Scientist: Which surface of the target does this binder cover?

Colleague: On the toxin HicA from Candidatus Buchananbacteria, it covers a helix with acidic and hydrophobic side chains, a neighbouring strand and nearby loops. The structures and binding changes we discuss are all predicted, not measured.

Scientist: The target sequence is: MGHYANVKSKKFIRFLKALANKNPDLELSGGGRHPYKLACIHNGESIPIPSGHAEINKHIVKDIKDYLVEWGICSEEYFDNSV

The starting nanobody, numbered sequentially rather than by an antibody scheme, is: EVQLVESGGGLVQPGGSLRLSCTASGMISDRNIMGWYRQAPGNQRELAATIWSSGGPDYADSVKGRFTISRDKNTVYLQMNSLKPEDTAVYYCHLILLPRGRPSIEYWGQGTQVTVSS

The two are predicted to dock like this:
Amino acid sequence: MGHYANVKSKKFIRFLKALANKNPDLELSGGGRHPYKLACIHNGESIPIPSGHAEINKHIVKDIKDYLVEWGICSEEYFDNSV
Amino acid sequence: EVQLVESGGGLVQPGGSLRLSCTASGMISDRNIMGWYRQAPGNQRELAATIWSSGGPDYADSVKGRFTISRDKNTVYLQMNSLKPEDTAVYYCHLILLPRGRPSIEYWGQGTQVTVSS
Repeated sequence: MGHYANVKSKKFIRFLKALANKNPDLELSGGGRHPYKLACIHNGESIPIPSGHAEINKHIVKDIKDYLVEWGICSEEYFDNSV
Repeated sequence: EVQLVESGGGLVQPGGSLRLSCTASGMISDRNIMGWYRQAPGNQRELAATIWSSGGPDYADSVKGRFTISRDKNTVYLQMNSLKPEDTAVYYCHLILLPRGRPSIEYWGQGTQVTVSS
């Protein structure tokens, strides 16, 4: 199935901001002229987040979900119901 | 420890095509992002395209539909079709290593000139 088809960049960034606000171990930085970056405080890992596009490629959305699940930020079910 | 070797730039007429390639050698983490940024004279370096090691591509709006990024392990390719004078820039290969349990690490290539002029 085409999960994460038509994920809008602005809405996805809002979702990530809300996650970071609720989870002190998740940091979302960047914006403006700099790409957004999502980071896990516990392990020091970070990943860039696509921005400035109307939609985010579904495979990248899935990769970001996998990081969030691996980092313990949210469940796959929670992510799928929210995105 | 990581080296990026770019090739494929040149001079083409508007409407023409070029294919850029970049190979990363050295200690490359399984998770990584490769891609191309470009910088025109007097401008800031900007994203053209990236591709995650999982195969997910990301394109700047200005090149979407004309450029195609692909990869074969640690070699990334940028097929540039329907080139316009506005695409004239130095194109830099970019690598972000995403090692487990450690901060990401960025590497940049030396750049290859692409000139689109009649």

Does mutating the binder's serine 54 to tyrosine cost affinity?

Colleague: Yes, a large loss is predicted. Ser54 in CDR2 hydrogen-bonds to the target's Asp63, and the mutant has no reliable pose. A bulky ring probably cannot put its hydroxyl in the same place.

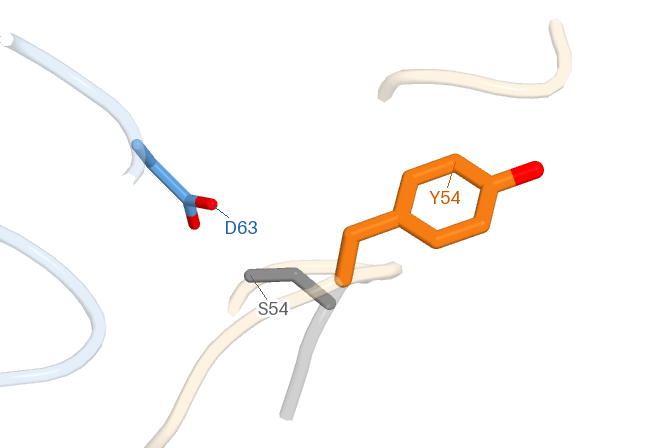
Serine 54 to tyrosine near target Asp63, overlaid on the earlier pose, with the old side chain gray, the new orange and the target blue. The close-ups each come from a single predicted structure, whose polar contacts are dashed; the description keeps to bonds found in a majority of the models.

Scientist: Does proline 99 to leucine, with glycine 101 to tyrosine, weaken or strengthen binding?

Colleague: It is predicted to weaken it. In CDR3, either residue at 99 only grazes target Glu45. Tyr101 keeps glycine's backbone hydrogen bond to Glu45 and adds packing against Asn43, so the contacts don't explain the loss.

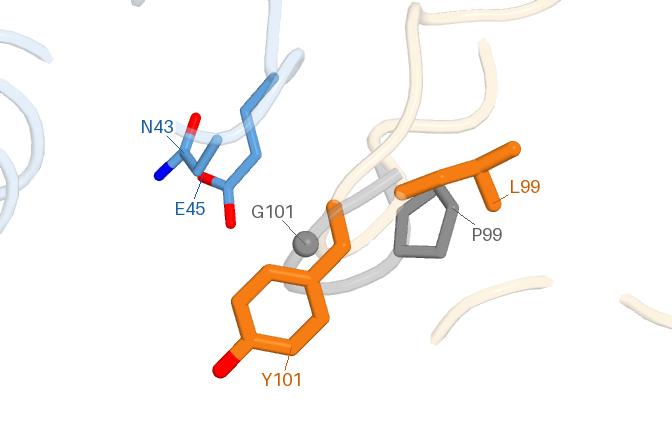
Glycine 101 to tyrosine and proline 99 to leucine, with target Asn43 and Glu45.

Scientist: Which binds more tightly, the working design or a mutant with tyrosine 59 to phenylalanine and leucine 98 to valine?

Colleague: The working design, by a wide predicted margin. Its Tyr59 backbone bonds to target His53, and Leu98 packs against target Ile47. The mutant's placement is uncertain. Shorter valine may not reach Ile47, but either mutation could be responsible.

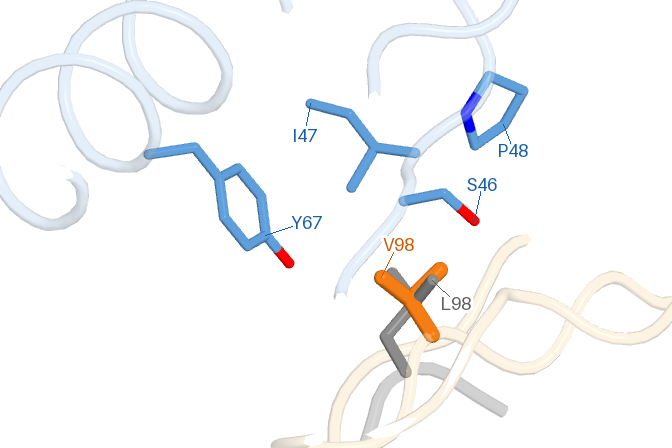
Leucine 98 to valine, with target Ser46, Ile47, Pro48 and Tyr67.

Scientist: Does arginine 31 to asparagine improve binding?

Colleague: No, predicted binding gets worse. Arg31 in CDR1 lies against the target's Tyr67 and forms a salt bridge with Glu70. Asparagine lacks both the reach and the charge, which may be why no convincing pose emerges.

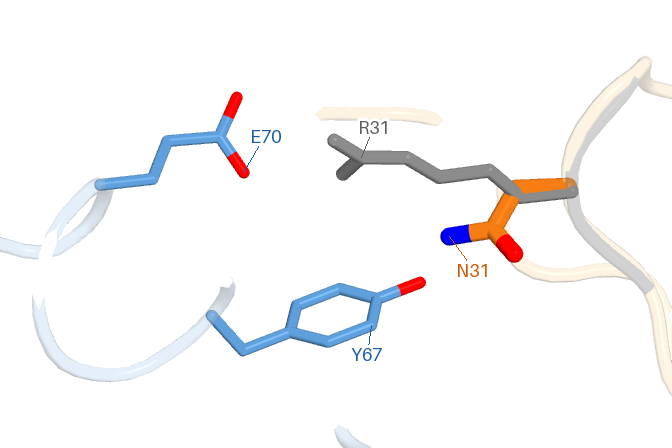
Arginine 31 to asparagine, overlaid on the earlier pose, with target Tyr67 and Glu70.

Scientist: After tryptophan 52 to leucine and arginine 100 to histidine, is binding more or less avid?

Colleague: Far less, the prediction says, with no dependable pose. Trp52 packs against Ile60 and Asp63 on the target helix, while Arg100 pairs with Glu70. Leucine offers less surface and histidine is mostly uncharged, so both are suspects.

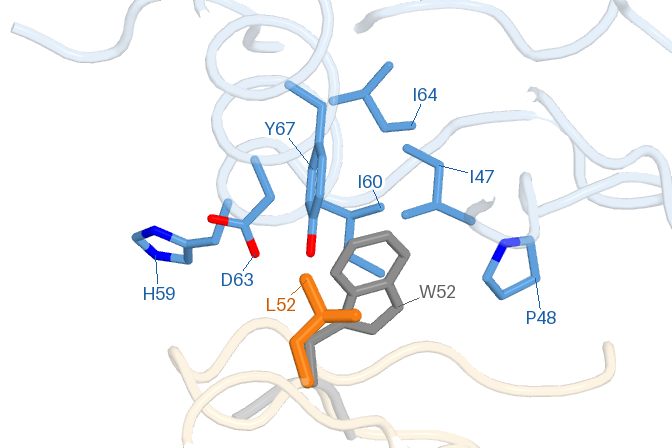
Tryptophan 52 to leucine, overlaid on the earlier pose, with target residues including Ile60 and Asp63.

Scientist: I need a binder at least as good as the working design. Does tryptophan 52 to arginine clear that bar?

Colleague: No, it is predicted to fall far short, and its position on the target is unresolved. Arginine might pair with target Asp63, but apparently cannot replace a broad ring against Ile60.

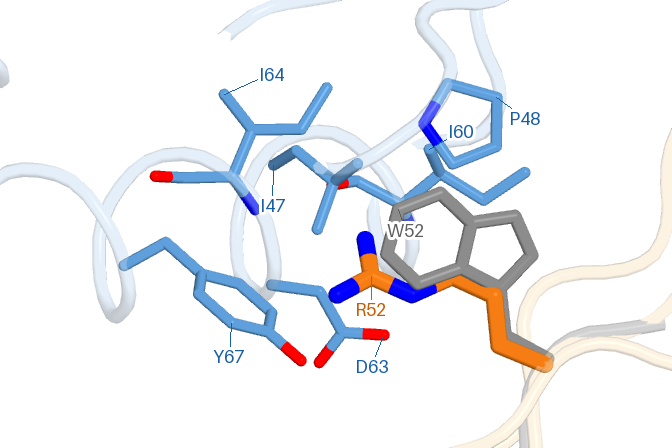
Tryptophan 52 to arginine, overlaid on the earlier pose, with target residues including Ile60 and Asp63.

Scientist: Does the arginine 100 to leucine mutant lose affinity?

Colleague: Yes, heavily in the prediction, with no trustworthy pose. Leucine cannot make the salt bridge to target Glu70, and a hydrophobic group probably suits these acidic surroundings poorly.

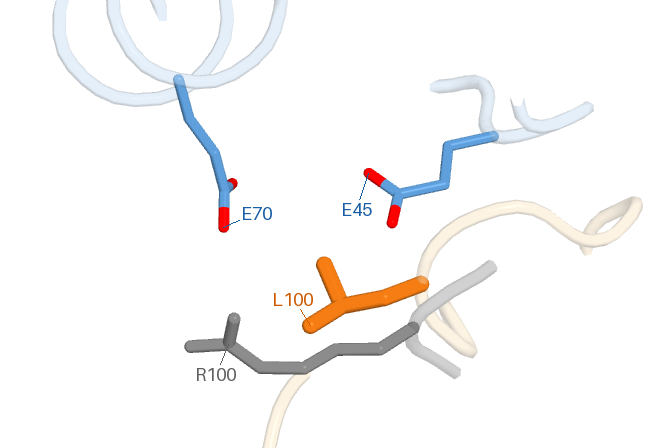
Arginine 100 to leucine, overlaid on the earlier pose, with target Glu45 and Glu70.

Scientist: Would serine 54 to histidine weaken or strengthen binding?

Colleague: It should weaken it greatly, by the prediction, and the pose is doubtful. Histidine can donate a hydrogen bond, but like tyrosine it may be too big for serine's spot beside target Asp63.

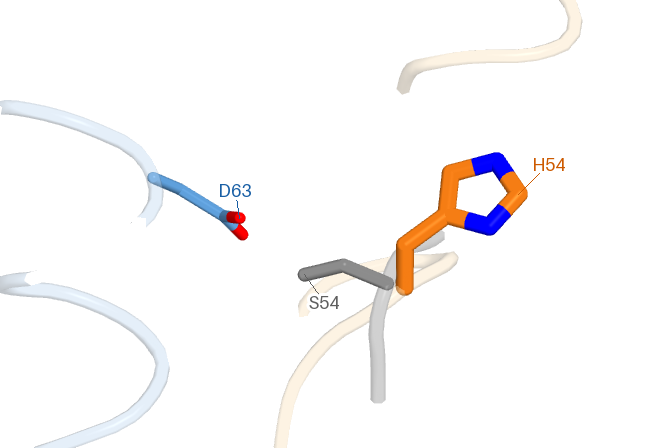
Serine 54 to histidine, with target Asp63.

Scientist: Compare aspartate 58 to asparagine with the working design. Which binds more tightly?

Colleague: The working design is predicted to, by far. Asp58 in CDR2 packs against target Pro50 and hydrogen-bonds to His53. The amide is similar in size but bonds differently. With no credible mutant pose, the cause stays unclear.

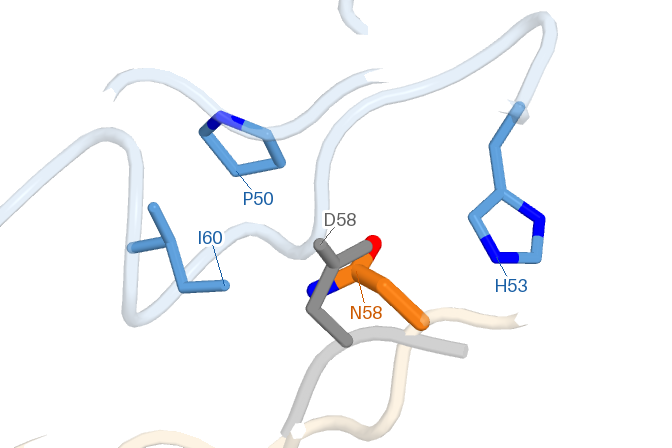
Aspartate 58 to asparagine, with target Pro50, His53 and Ile60.

Scientist: Does glycine 56 to arginine, with tyrosine 59 to leucine, improve binding?

Colleague: No, computed binding is much worse, without a settled pose. Gly56 skims the target's Asn57, His59 and Ile60, so arginine may crowd them. Tyr59 bonds to His53 through its backbone, but its ring could still support the loop.

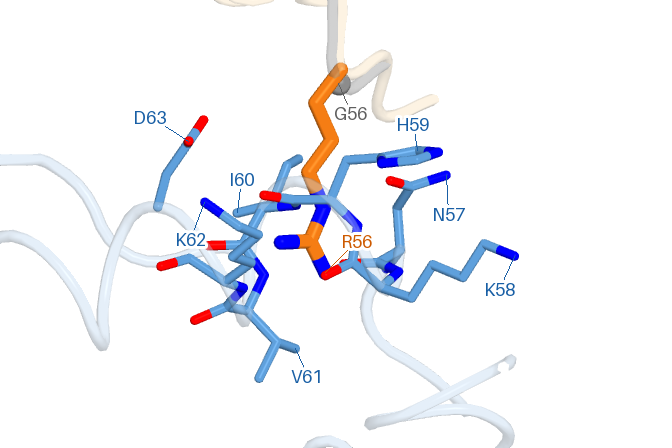
Glycine 56 to arginine, overlaid on the earlier pose, with target residues including Asn57, His59 and Ile60.

Scientist: After proline 57 to serine, does the binder hold on more or less avidly?

Colleague: More avidly in the prediction, so this becomes the working design. Pro57 packed against the target's Asn57, whereas serine only brushes Asn57 and Ile60. The binder's Lys64 now rests on target His53. Removing proline's ring may let CDR2 settle better.

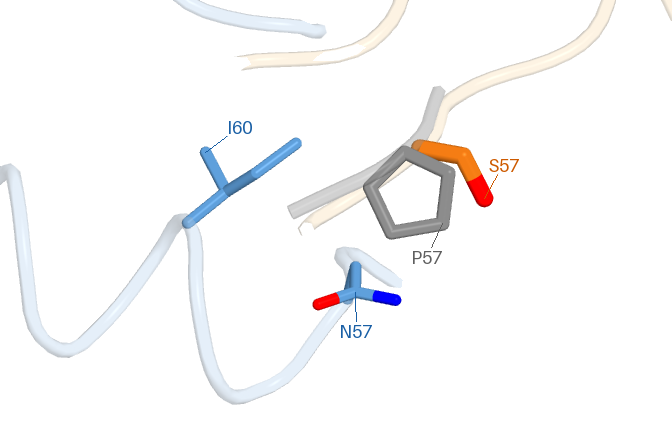
Proline 57 to serine, with target Asn57 and Ile60.

Scientist: Does serine 104 to isoleucine at least match that design?

Colleague: No, it is expected to bind far more weakly, and cannot be placed reliably. Ser104 in CDR3 hydrogen-bonds to Ser46 on the target strand. Isoleucine removes the hydroxyl and branches close to the backbone, which may fit badly.

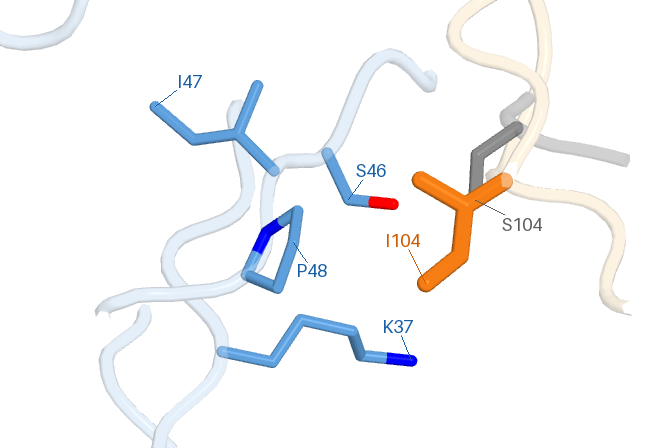
Serine 104 to isoleucine, with target Lys37, Ser46, Ile47 and Pro48.

Scientist: Does arginine 31 to isoleucine lose affinity?

Colleague: Yes, the predicted loss is large and the pose uncertain. Isoleucine might pack against target Tyr67 but cannot pair with Glu70. Together with the asparagine result, that suggests length and charge matter here.

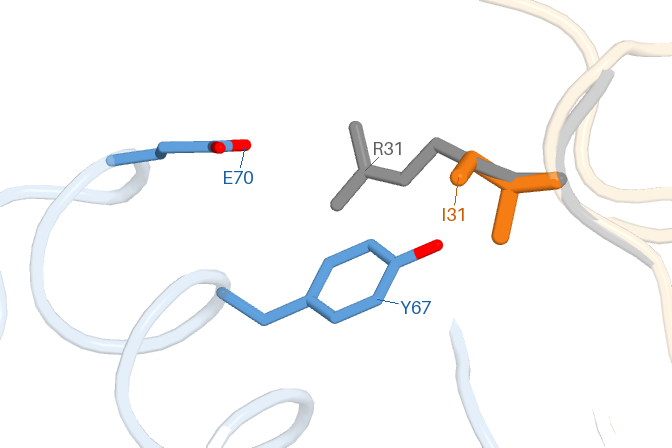
Arginine 31 to isoleucine, overlaid on the earlier pose, with target Tyr67 and Glu70.

Scientist: Does arginine 102 to glycine weaken or strengthen binding?

Colleague: Neither; predicted binding is about steady, and the working design stays. Either residue only skirts target Asn43, Gly44 and Glu45, so this arginine seems dispensable. New hydrogen bonds from binder Asp61 to His53 and from Ser104's backbone to Ser46 bring no clear gain.

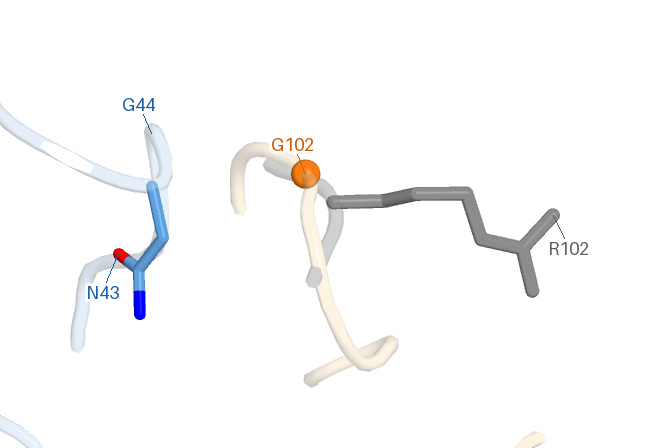
Arginine 102 to glycine, with target Asn43 and Gly44.

Scientist: Which binds more tightly, serine 104 to threonine or the working design?

Colleague: The prediction strongly favors the working design and gives the mutant no firm pose. Threonine keeps a hydroxyl for target Ser46 but branches like isoleucine, which points to shape as the problem.

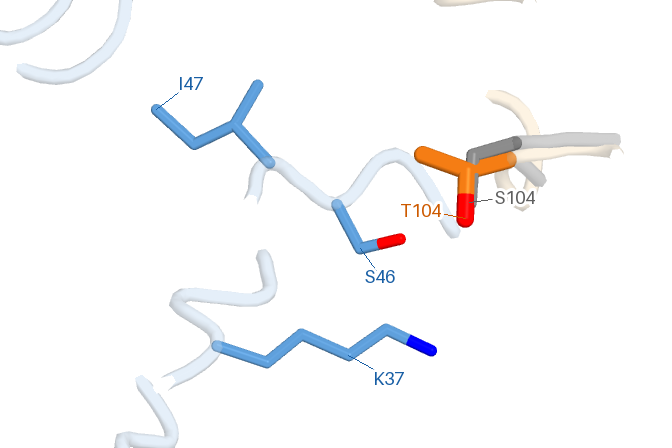
Serine 104 to threonine, overlaid on the earlier pose, with target Lys37, Ser46 and Ile47.

Scientist: Does arginine 100 to lysine improve binding?

Colleague: Yes, it is predicted to, and we carry it forward. The salt bridge to target Glu70 goes, and lysine lightly touches Glu45. Binder Asp61 bonds to target His53 as Lys64 leaves it. That hardly explains the gain, though lysine, unlike leucine, keeps a positive charge near the glutamates.

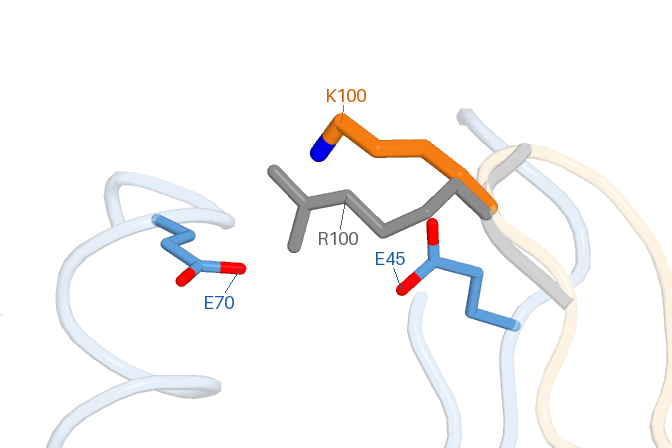
Arginine 100 to lysine, with target Glu45 and Glu70.

Scientist: After serine 57 to isoleucine and arginine 102 to glycine, is binding more or less avid?

Colleague: Less avid, as modelled. Residue 57 has a backbone hydrogen bond to target Asn57 either way, Gly102 remains peripheral, and Ser104's backbone gains a bond to Ser46. The contacts show no cause, but the glycine was neutral earlier, making isoleucine the likelier culprit.

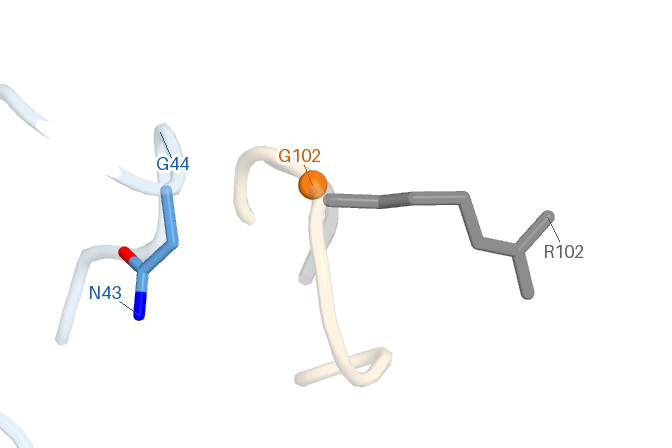
Arginine 102 to glycine, with target Asn43 and Gly44.

Scientist: Does aspartate 58 to methionine, with serine 104 to tyrosine, at least equal the working design?

Colleague: Yes, it is predicted to surpass it, and both mutations are kept. Asp58 by now only grazes the target, whereas Met58 packs against Pro50, His53, Ile56 and Ile60. Tyr104 covers target Lys37, Ser46, Ile47 and Pro48, bonding to Ser46 through the backbone. Binder Asp61 loses its bond to His53.

Methionine plausibly fills a largely hydrophobic patch that asparagine could not, and tyrosine adds surface without threonine's or isoleucine's early branch. Neither mutation can be credited alone.

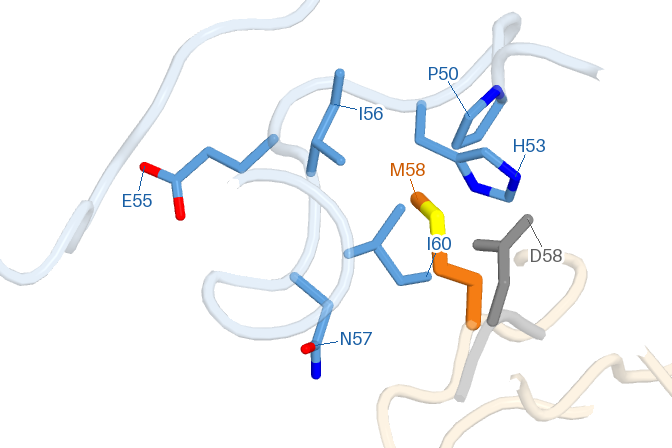
Aspartate 58 to methionine, with target Pro50, His53, Glu55, Ile56, Asn57 and Ile60.

Scientist: Does the glycine 56 to valine mutant lose affinity?

Colleague: Yes, a steep drop is predicted, with no secure pose. Glycine sits close to target Asn57, His59 and Ile60. As with arginine, there may be no room, or the loop may need glycine's backbone freedom.

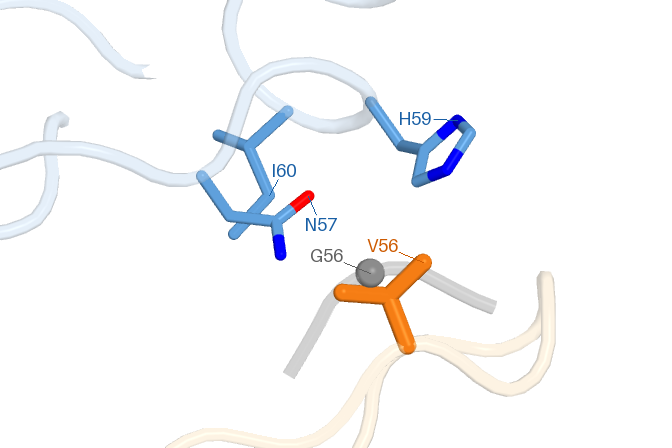
Glycine 56 to valine, overlaid on the earlier pose, with target Asn57, His59 and Ile60.

Scientist: Which design is best overall?

Colleague: The one with Ser57, Met58, Lys100 and Tyr104. It is predicted to bind far better than the start, with a confidently modelled interface: EVQLVESGGGLVQPGGSLRLSCTASGMISDRNIMGWYRQAPGNQRELAATIWSSGGSMYADSVKGRFTISRDKNTVYLQMNSLKPEDTAVYYCHLILLPKGRPYIEYWGQGTQVTVSS

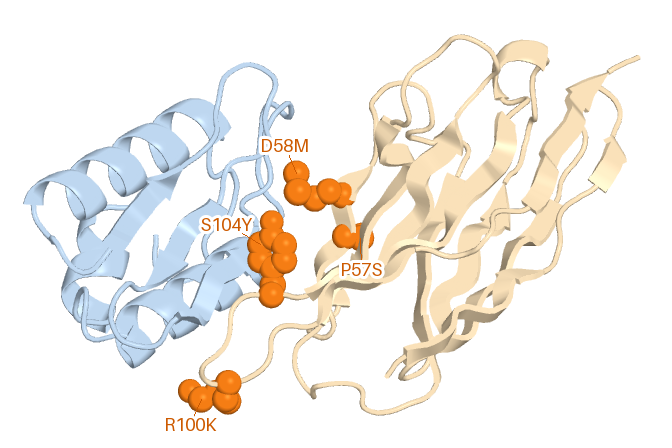
The final complex, with the target pale blue, the binder pale orange and the changed side chains as orange spheres.

Scientist: So what does this target want from a binder?

Colleague: The predictions favor long, positive side chains facing its glutamates: Arg31 for Glu70, and Lys100, which forms a salt bridge with Glu45 in the final model. They favor broad packing, with Trp52 and Met58 around target Pro50 and Ile60, and Ile33, Ile96, Leu98 and Tyr104 along Ile47 and Pro48. A small Ser54 suits Asp63, while the backbones of Ser57, Tyr59 and Gly101 bond to target Asn57, His53 and Glu45.

They argue against bulk at binder positions 54 and 56, losing the ring at 52, removing the charge at 31 or 100, and side chains that branch next to the backbone at 104.